The surface this binder covers is a helix, the neighbouring strands and an adjoining loop of a thioredoxin-like fold domain-containing protein. The binder, a 75-residue minibinder, lays its second and third helices across that patch. All structures and outcomes here are computed predictions, with no assay behind them.

Target sequence: MQFVITTTFVRGYMSKKAVFYHAGCPVCVDAEKNVANALDRSRYSVEIVHLGEQKGRITEAEAAGVKSVPALVLEGQPFHINFGAGLDALK

Starting binder: SEDYAEKIKELIEELKEKEDELPDEAEVAKIIVKFYMKQVKKLKDDDDDDDEKALKHNVENLKDMLAFLKKKLKS

The predicted pose of the binder on its target:
């Protein structure tokens, strides 16, 4: 049963970076469950960022092209999912 | 109007036709598409203005995703 854990640790340096931005709204919770949490952690480095709680990170989300939450930024490319709130509303 | 749900279905069919030729990001696109199909089925049972507004946003989001994937296929 240990071989599964070993495989996961070896794949870290080949991971694609994904950052999931949200603000805790109902559509954000749905997108986190169904999109962010569905990504294979052996292939993706997934960071979950709550912009309502970490307002200092709103600027980095804007620089990545994020216009609204929820959004998944994969290797610098934003994918907007539903519409919960625009970033200006979170400031 | 109800044309946003039909538009989502059309765009998903376009993605499926290109599935074998999609770039490395295709797995992410498939996960997001499954989520949109779940919403489309859910919204058919509840015909209100908030549901239509959500479908409209996701039509635009899916168009942007397809445009990005098509660009990756040609590069």
């Amino acid at each position: 049963m240990q071989f599964v854990i070993t495989t996961t640790f070896v794949r870290g340096y080949m991971s694609k970076k994904a950052v999931f931005y949200h603000a805790g709204c109902p559509v954000c919770v749905d997108a986190e469950k169904n999109v962010a949490n569905a990504l294979d952690r052996s292939r993706y480095s997934v960071e979950i960022v709550h912009l309502g709680e970490q307002k200092g990170r709103i600027t980095e989300a804007e620089a990545a092209g994020v216009k609204s939450v929820p959004a998944l930024v994969l290797e610098g490319q934003p994918f907007h999912i539903n519409f919960g709130a625009g970033l200006d509303a979170l400031k | 109007s109800e044309d946003y749900a039909e538009k989502i279905k059309e765009l998903i069919e376009e993605l499926k036709e290109k599935e074998d030729e999609l770039p490395d990001e295709a797995e992410v696109a498939k996960i997001i598409v499954k989520f949109y199909m779940k919403q489309v089925k859910k919204l058919k049972d509840d015909d209100d203005d908030d549901d239509e507004k959500a479908l409209k946003h996701n039509v635009e989001n899916l168009k942007d995703m397809l445009a990005f994937l098509k660009k990756k296929l040609k590069s």

Does I31->Q + F35->Y make a better, worse or equivalent binder? Better, the prediction says. On helix 2, Y35 keeps the old ring's packing and adds hydrogen bonds to target D30 and N82, while Q31 holds on to target A38 but gives up V35 and L39. The new hydroxyl plausibly outweighs that loss, though neither replacement is tested alone. Both carry forward into the running best.

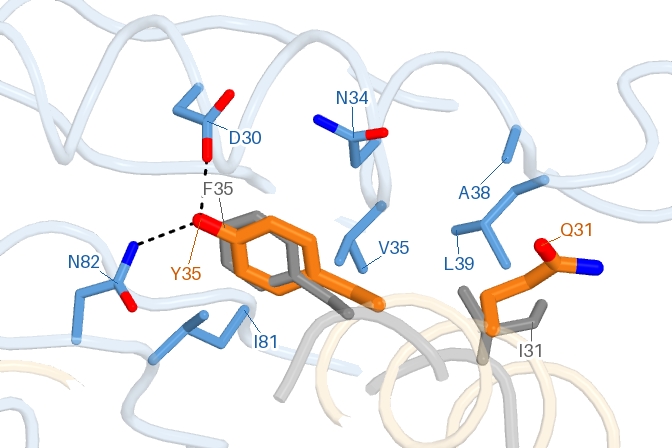
I31->Q + F35->Y near target D30, A38 and N82, with old side chains gray, new ones orange and target residues blue. Dashes in these pictures mark polar contacts in a single prediction; the text counts only contacts that most of the models share.

Say we build in V28->T + Q39->L: gain, loss or no real change? A large predicted loss. On helix 2, V28 nestles among target L39, Y44, L72, L74 and F79, whereas the more polar threonine reaches only the first. Leucine at binder position 39 cannot make glutamine's hydrogen bond to target N82.

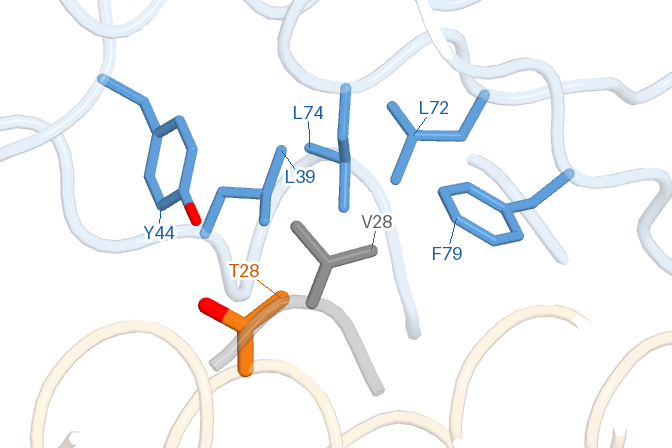
V28->T with target L39, Y44, L72, L74 and F79.

At a best estimate, does N58->M + M65->Q strengthen, weaken or preserve binding? Weakens, by this estimate. On helix 3, N58 hydrogen-bonds to both backbone and side chain of target N82, and methionine finds no lasting contact. Q65 still rests against target F79, so position 58 is the likelier culprit.

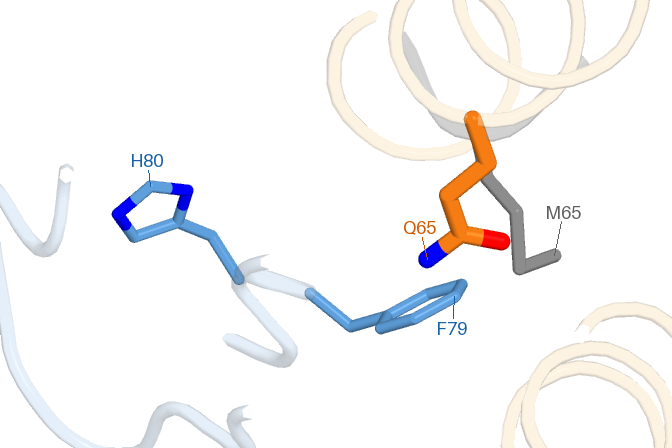
M65->Q beside target F79 and H80.

If the running best acquires E25->Y + N61->R, which way does binding move? Sharply downward, the prediction suggests. Y25, on helix 2, keeps target L74 but loses F79. On helix 3, N61's hydrogen bonds to the backbone of target H80 and N82 disappear, perhaps because arginine is too long for so close a fit.

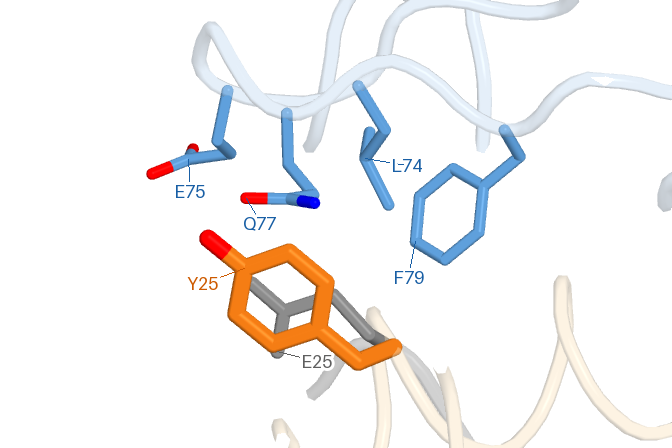
E25->Y with target L74, E75, Q77 and F79.

Is the E27->V + F68->W design better, worse or the same as the running best? Much worse, as modelled. W68, on helix 3, adds target L74 to its contacts with Q77 and F79. On helix 2, however, position 27 lets go of target Y44 and D24 loses its salt bridge to target K16. The extra packing apparently cannot compensate.

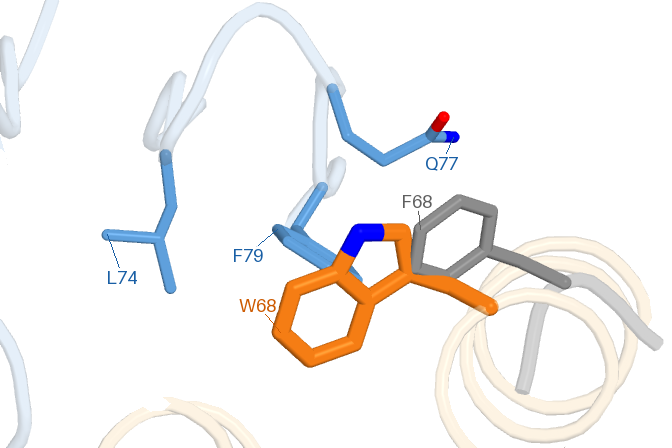
F68->W against target L74, Q77 and F79.

Would Y35->R + Q39->R strengthen the binder's grip? No, it is predicted to weaken it. R35 forms a salt bridge with target D30 but covers less surface than tyrosine, and R39 trades the hydrogen bond to target N82 for contact with F83. The binder shifts, suggesting that flexible charged chains seat it less well than the ring and amide do.

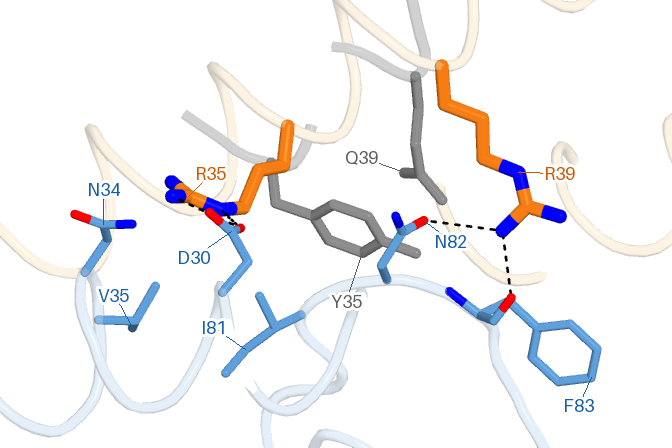
Y35->R + Q39->R near target D30, N82 and F83, with the old binder laid onto the new pose.

How does E27->T + Y35->I rate: better, worse or equivalent? A worse binder, by prediction. The pose shifts, with T27 meeting target A38 instead of Y44. I35 only grazes target D30, V35, I81 and N82, probably because it lacks tyrosine's reach and hydroxyl.

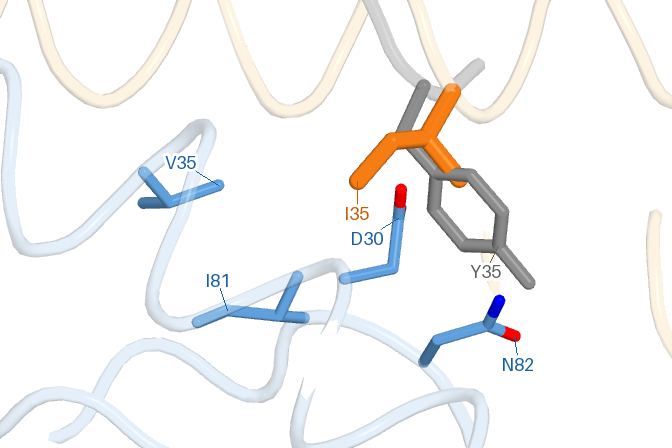
Y35->I near target D30, V35, I81 and N82, with the old binder overlaid on the new pose.

Suppose we introduce Y36->I + M65->V: gain, loss or no real change? No real change is predicted, and the running best stands. Y36, on helix 2, only brushes target H80 and I81, so isoleucine may have little to lose by missing them. Valine keeps methionine's contact with target F79.

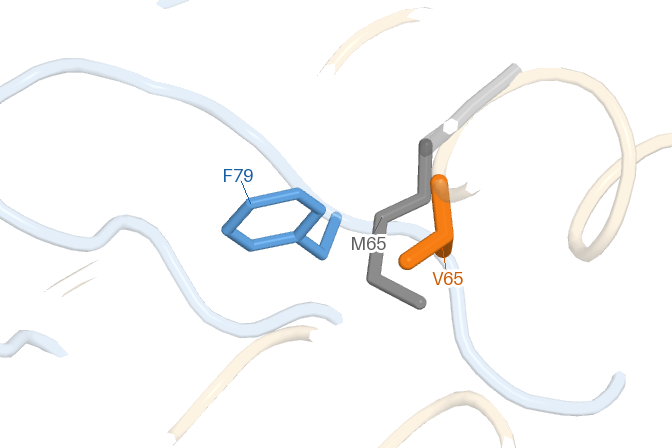
M65->V beside target F79.

Is D24->Y + I32->R expected to strengthen, weaken or preserve binding? Weakens it greatly, by this estimate. The binder can no longer be placed reliably, so its new contacts are unknown. Likely causes on helix 2 are removing D24's salt bridge to target K16 and putting a charge where I32 meets the hydrophobic target residues V35, F79 and I81.

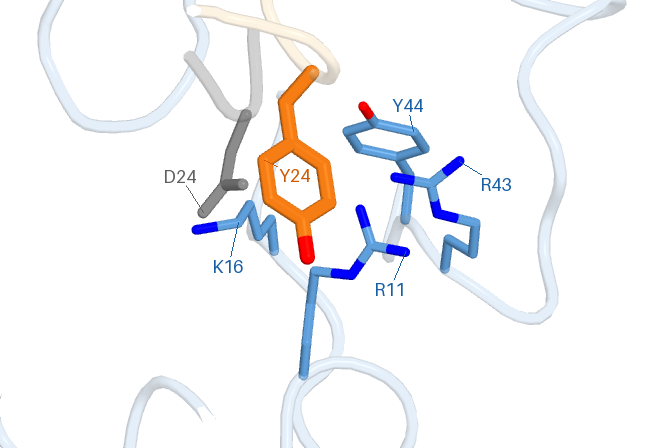
D24->Y near target K16, R43 and Y44, with the variant laid onto the earlier design's pose.

Where would binding head with E27->V + Y35->W? Steeply downward, in the prediction. W35 keeps most of tyrosine's packing and the hydrogen bond to target D30, but not the one to N82. Binder K38 and Q39 lose their bonds to target N34 and N82, perhaps disturbed by the bulkier ring, and V27 loses touch with target Y44.

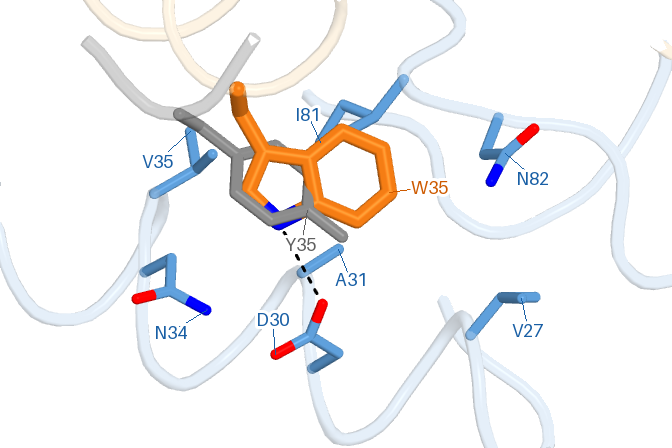
Y35->W among target D30, N34, V35, I81 and N82.

Against the running best, is E27->L + H57->K better, worse or the same? Far worse, as computed. L27 drops the contact with target Y44, and binder Q39 loses its bond to target N82. K57, on helix 3, leans on target F83 as histidine does. These modest changes don't fully explain so large a fall.

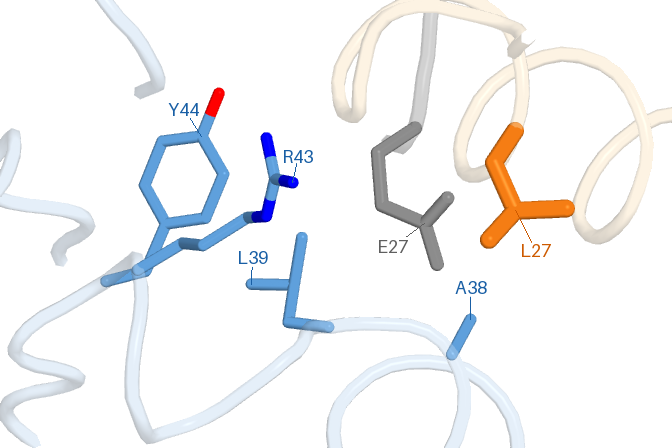
E27->L with target A38, L39, R43 and Y44.

Would E25->L + M65->Q tighten the hold on the target? Yes, predicted binding strengthens. Leucine removes a negative charge close to target E75 and lies against target L74, Q77 and F79. Q65 keeps its contact with target F79 and hydrogen-bonds to the backbone and side chain of H80, bonds it lacks in the earlier pairing with N58->M. Less repulsion and better polar pairing may both contribute, and both replacements join the running best.

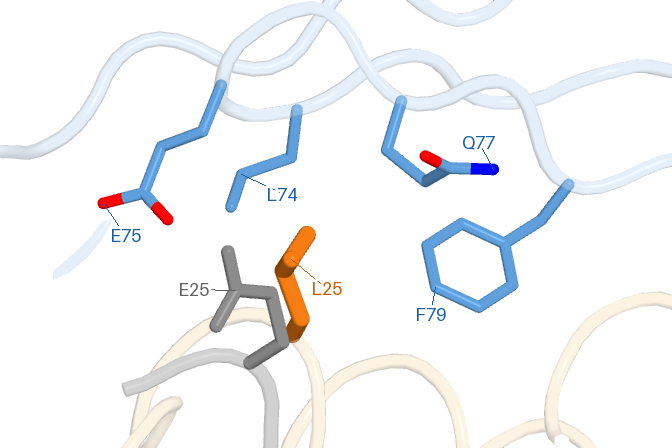
E25->L beside target L74, E75, Q77 and F79.

What is the best estimate for E27->L + I32->M: stronger, weaker or preserved binding? Weaker, by this estimate. Both new side chains keep the old target partners, Y44 for L27 and V35, F79 and I81 for M32. The cost may be indirect, since binder V28 slips off target L39 and L74, and binder Q39 no longer bonds to target N82.

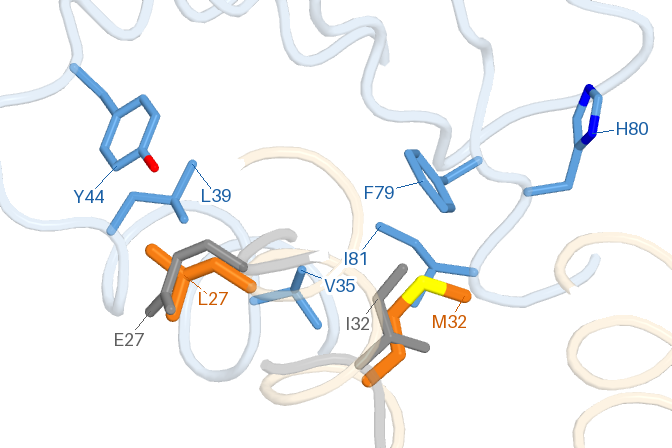
E27->L + I32->M with target V35, Y44, F79 and I81.

If the running best takes on Q39->D + N61->L, in which direction does binding go? Far downward, by prediction, with no trustworthy placement of the binder. Q39 normally hydrogen-bonds to target N82, and N61 to the backbone of target H80. Neither new side chain can donate a hydrogen bond, which may be the trouble.

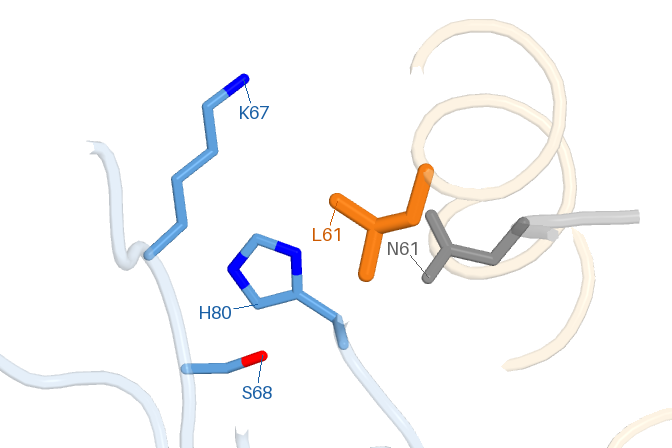
N61->L near target K67, S68 and H80.

Does Q39->N + N58->M come out better, worse or the same? Much worse, as modelled. Both positions give up their hydrogen bonds to target N82: N39 merely skims target D30, and M58 hardly reaches target N82. Asparagine keeps glutamine's amide but is one carbon shorter, so reach probably matters alongside chemistry.

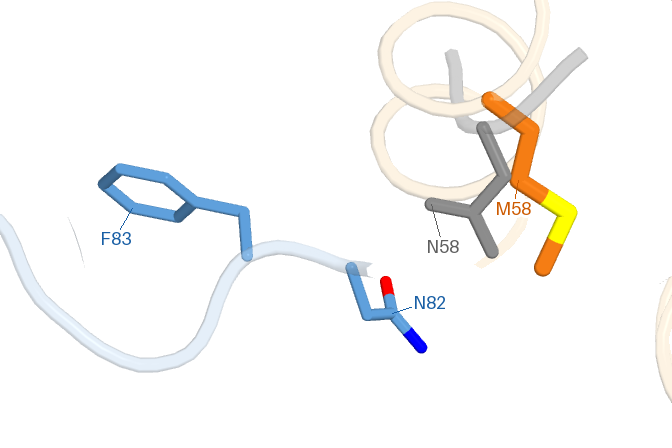
N58->M beside target N82 and F83.

Would H57->K + N58->M give a firmer grip? No, the predicted grip is far weaker. K57 loses histidine's faint contact with target F83. M58 rests against target N82 without asparagine's hydrogen bonds, and binder Y35 and Q39 lose theirs to it too, suggesting that these bonds support one another.

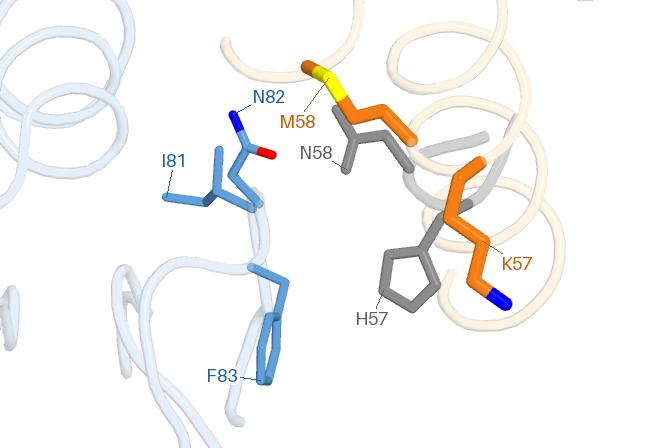
H57->K + N58->M with target I81, N82 and F83.

The best design overall carries E25->L + I31->Q + F35->Y + M65->Q. It is predicted to bind far better than the start, with a confidently modelled interface.

Final binder: SEDYAEKIKELIEELKEKEDELPDLAEVAKQIVKYYMKQVKKLKDDDDDDDEKALKHNVENLKDQLAFLKKKLKS

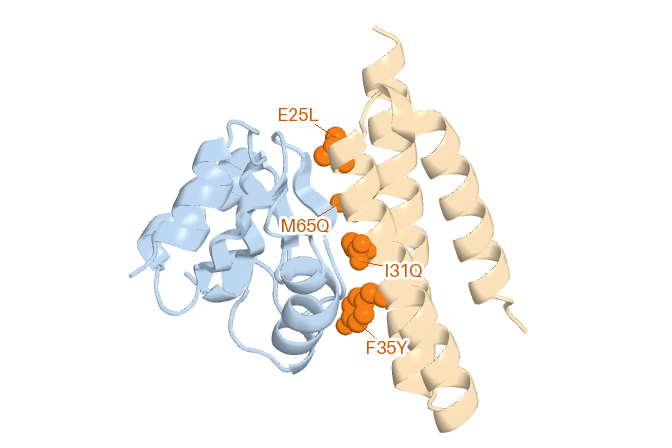
The final complex, with the target pale blue, the binder pale orange and side chains that differ from the start as orange spheres.

For this target, the predictions favor a hydrophobic centre bordered by well-fitted polar contacts. Binder L25, V28 and I32 cover the patch around target V35, L74 and F79 with aliphatic side chains. Tyrosine suits binder position 35, where it packs broadly and bridges target D30 and N82. The amides of binder Q39, N58, N61 and Q65 hydrogen-bond to target H80 and N82, while an acidic side chain at binder position 24 pairs with target K16.

Because the replacements come in pairs, these preferences remain inferences. Binder positions 36 and 65 appear to allow some variety. The predictions argue against polar or charged side chains at binder positions 28 and 32, an acid next to target E75, and exchanging Y35 or the amides at 39, 58 and 61. They also favor keeping binder E27, since every design that replaces it fares worse, although its modest contact with target Y44 does not show why.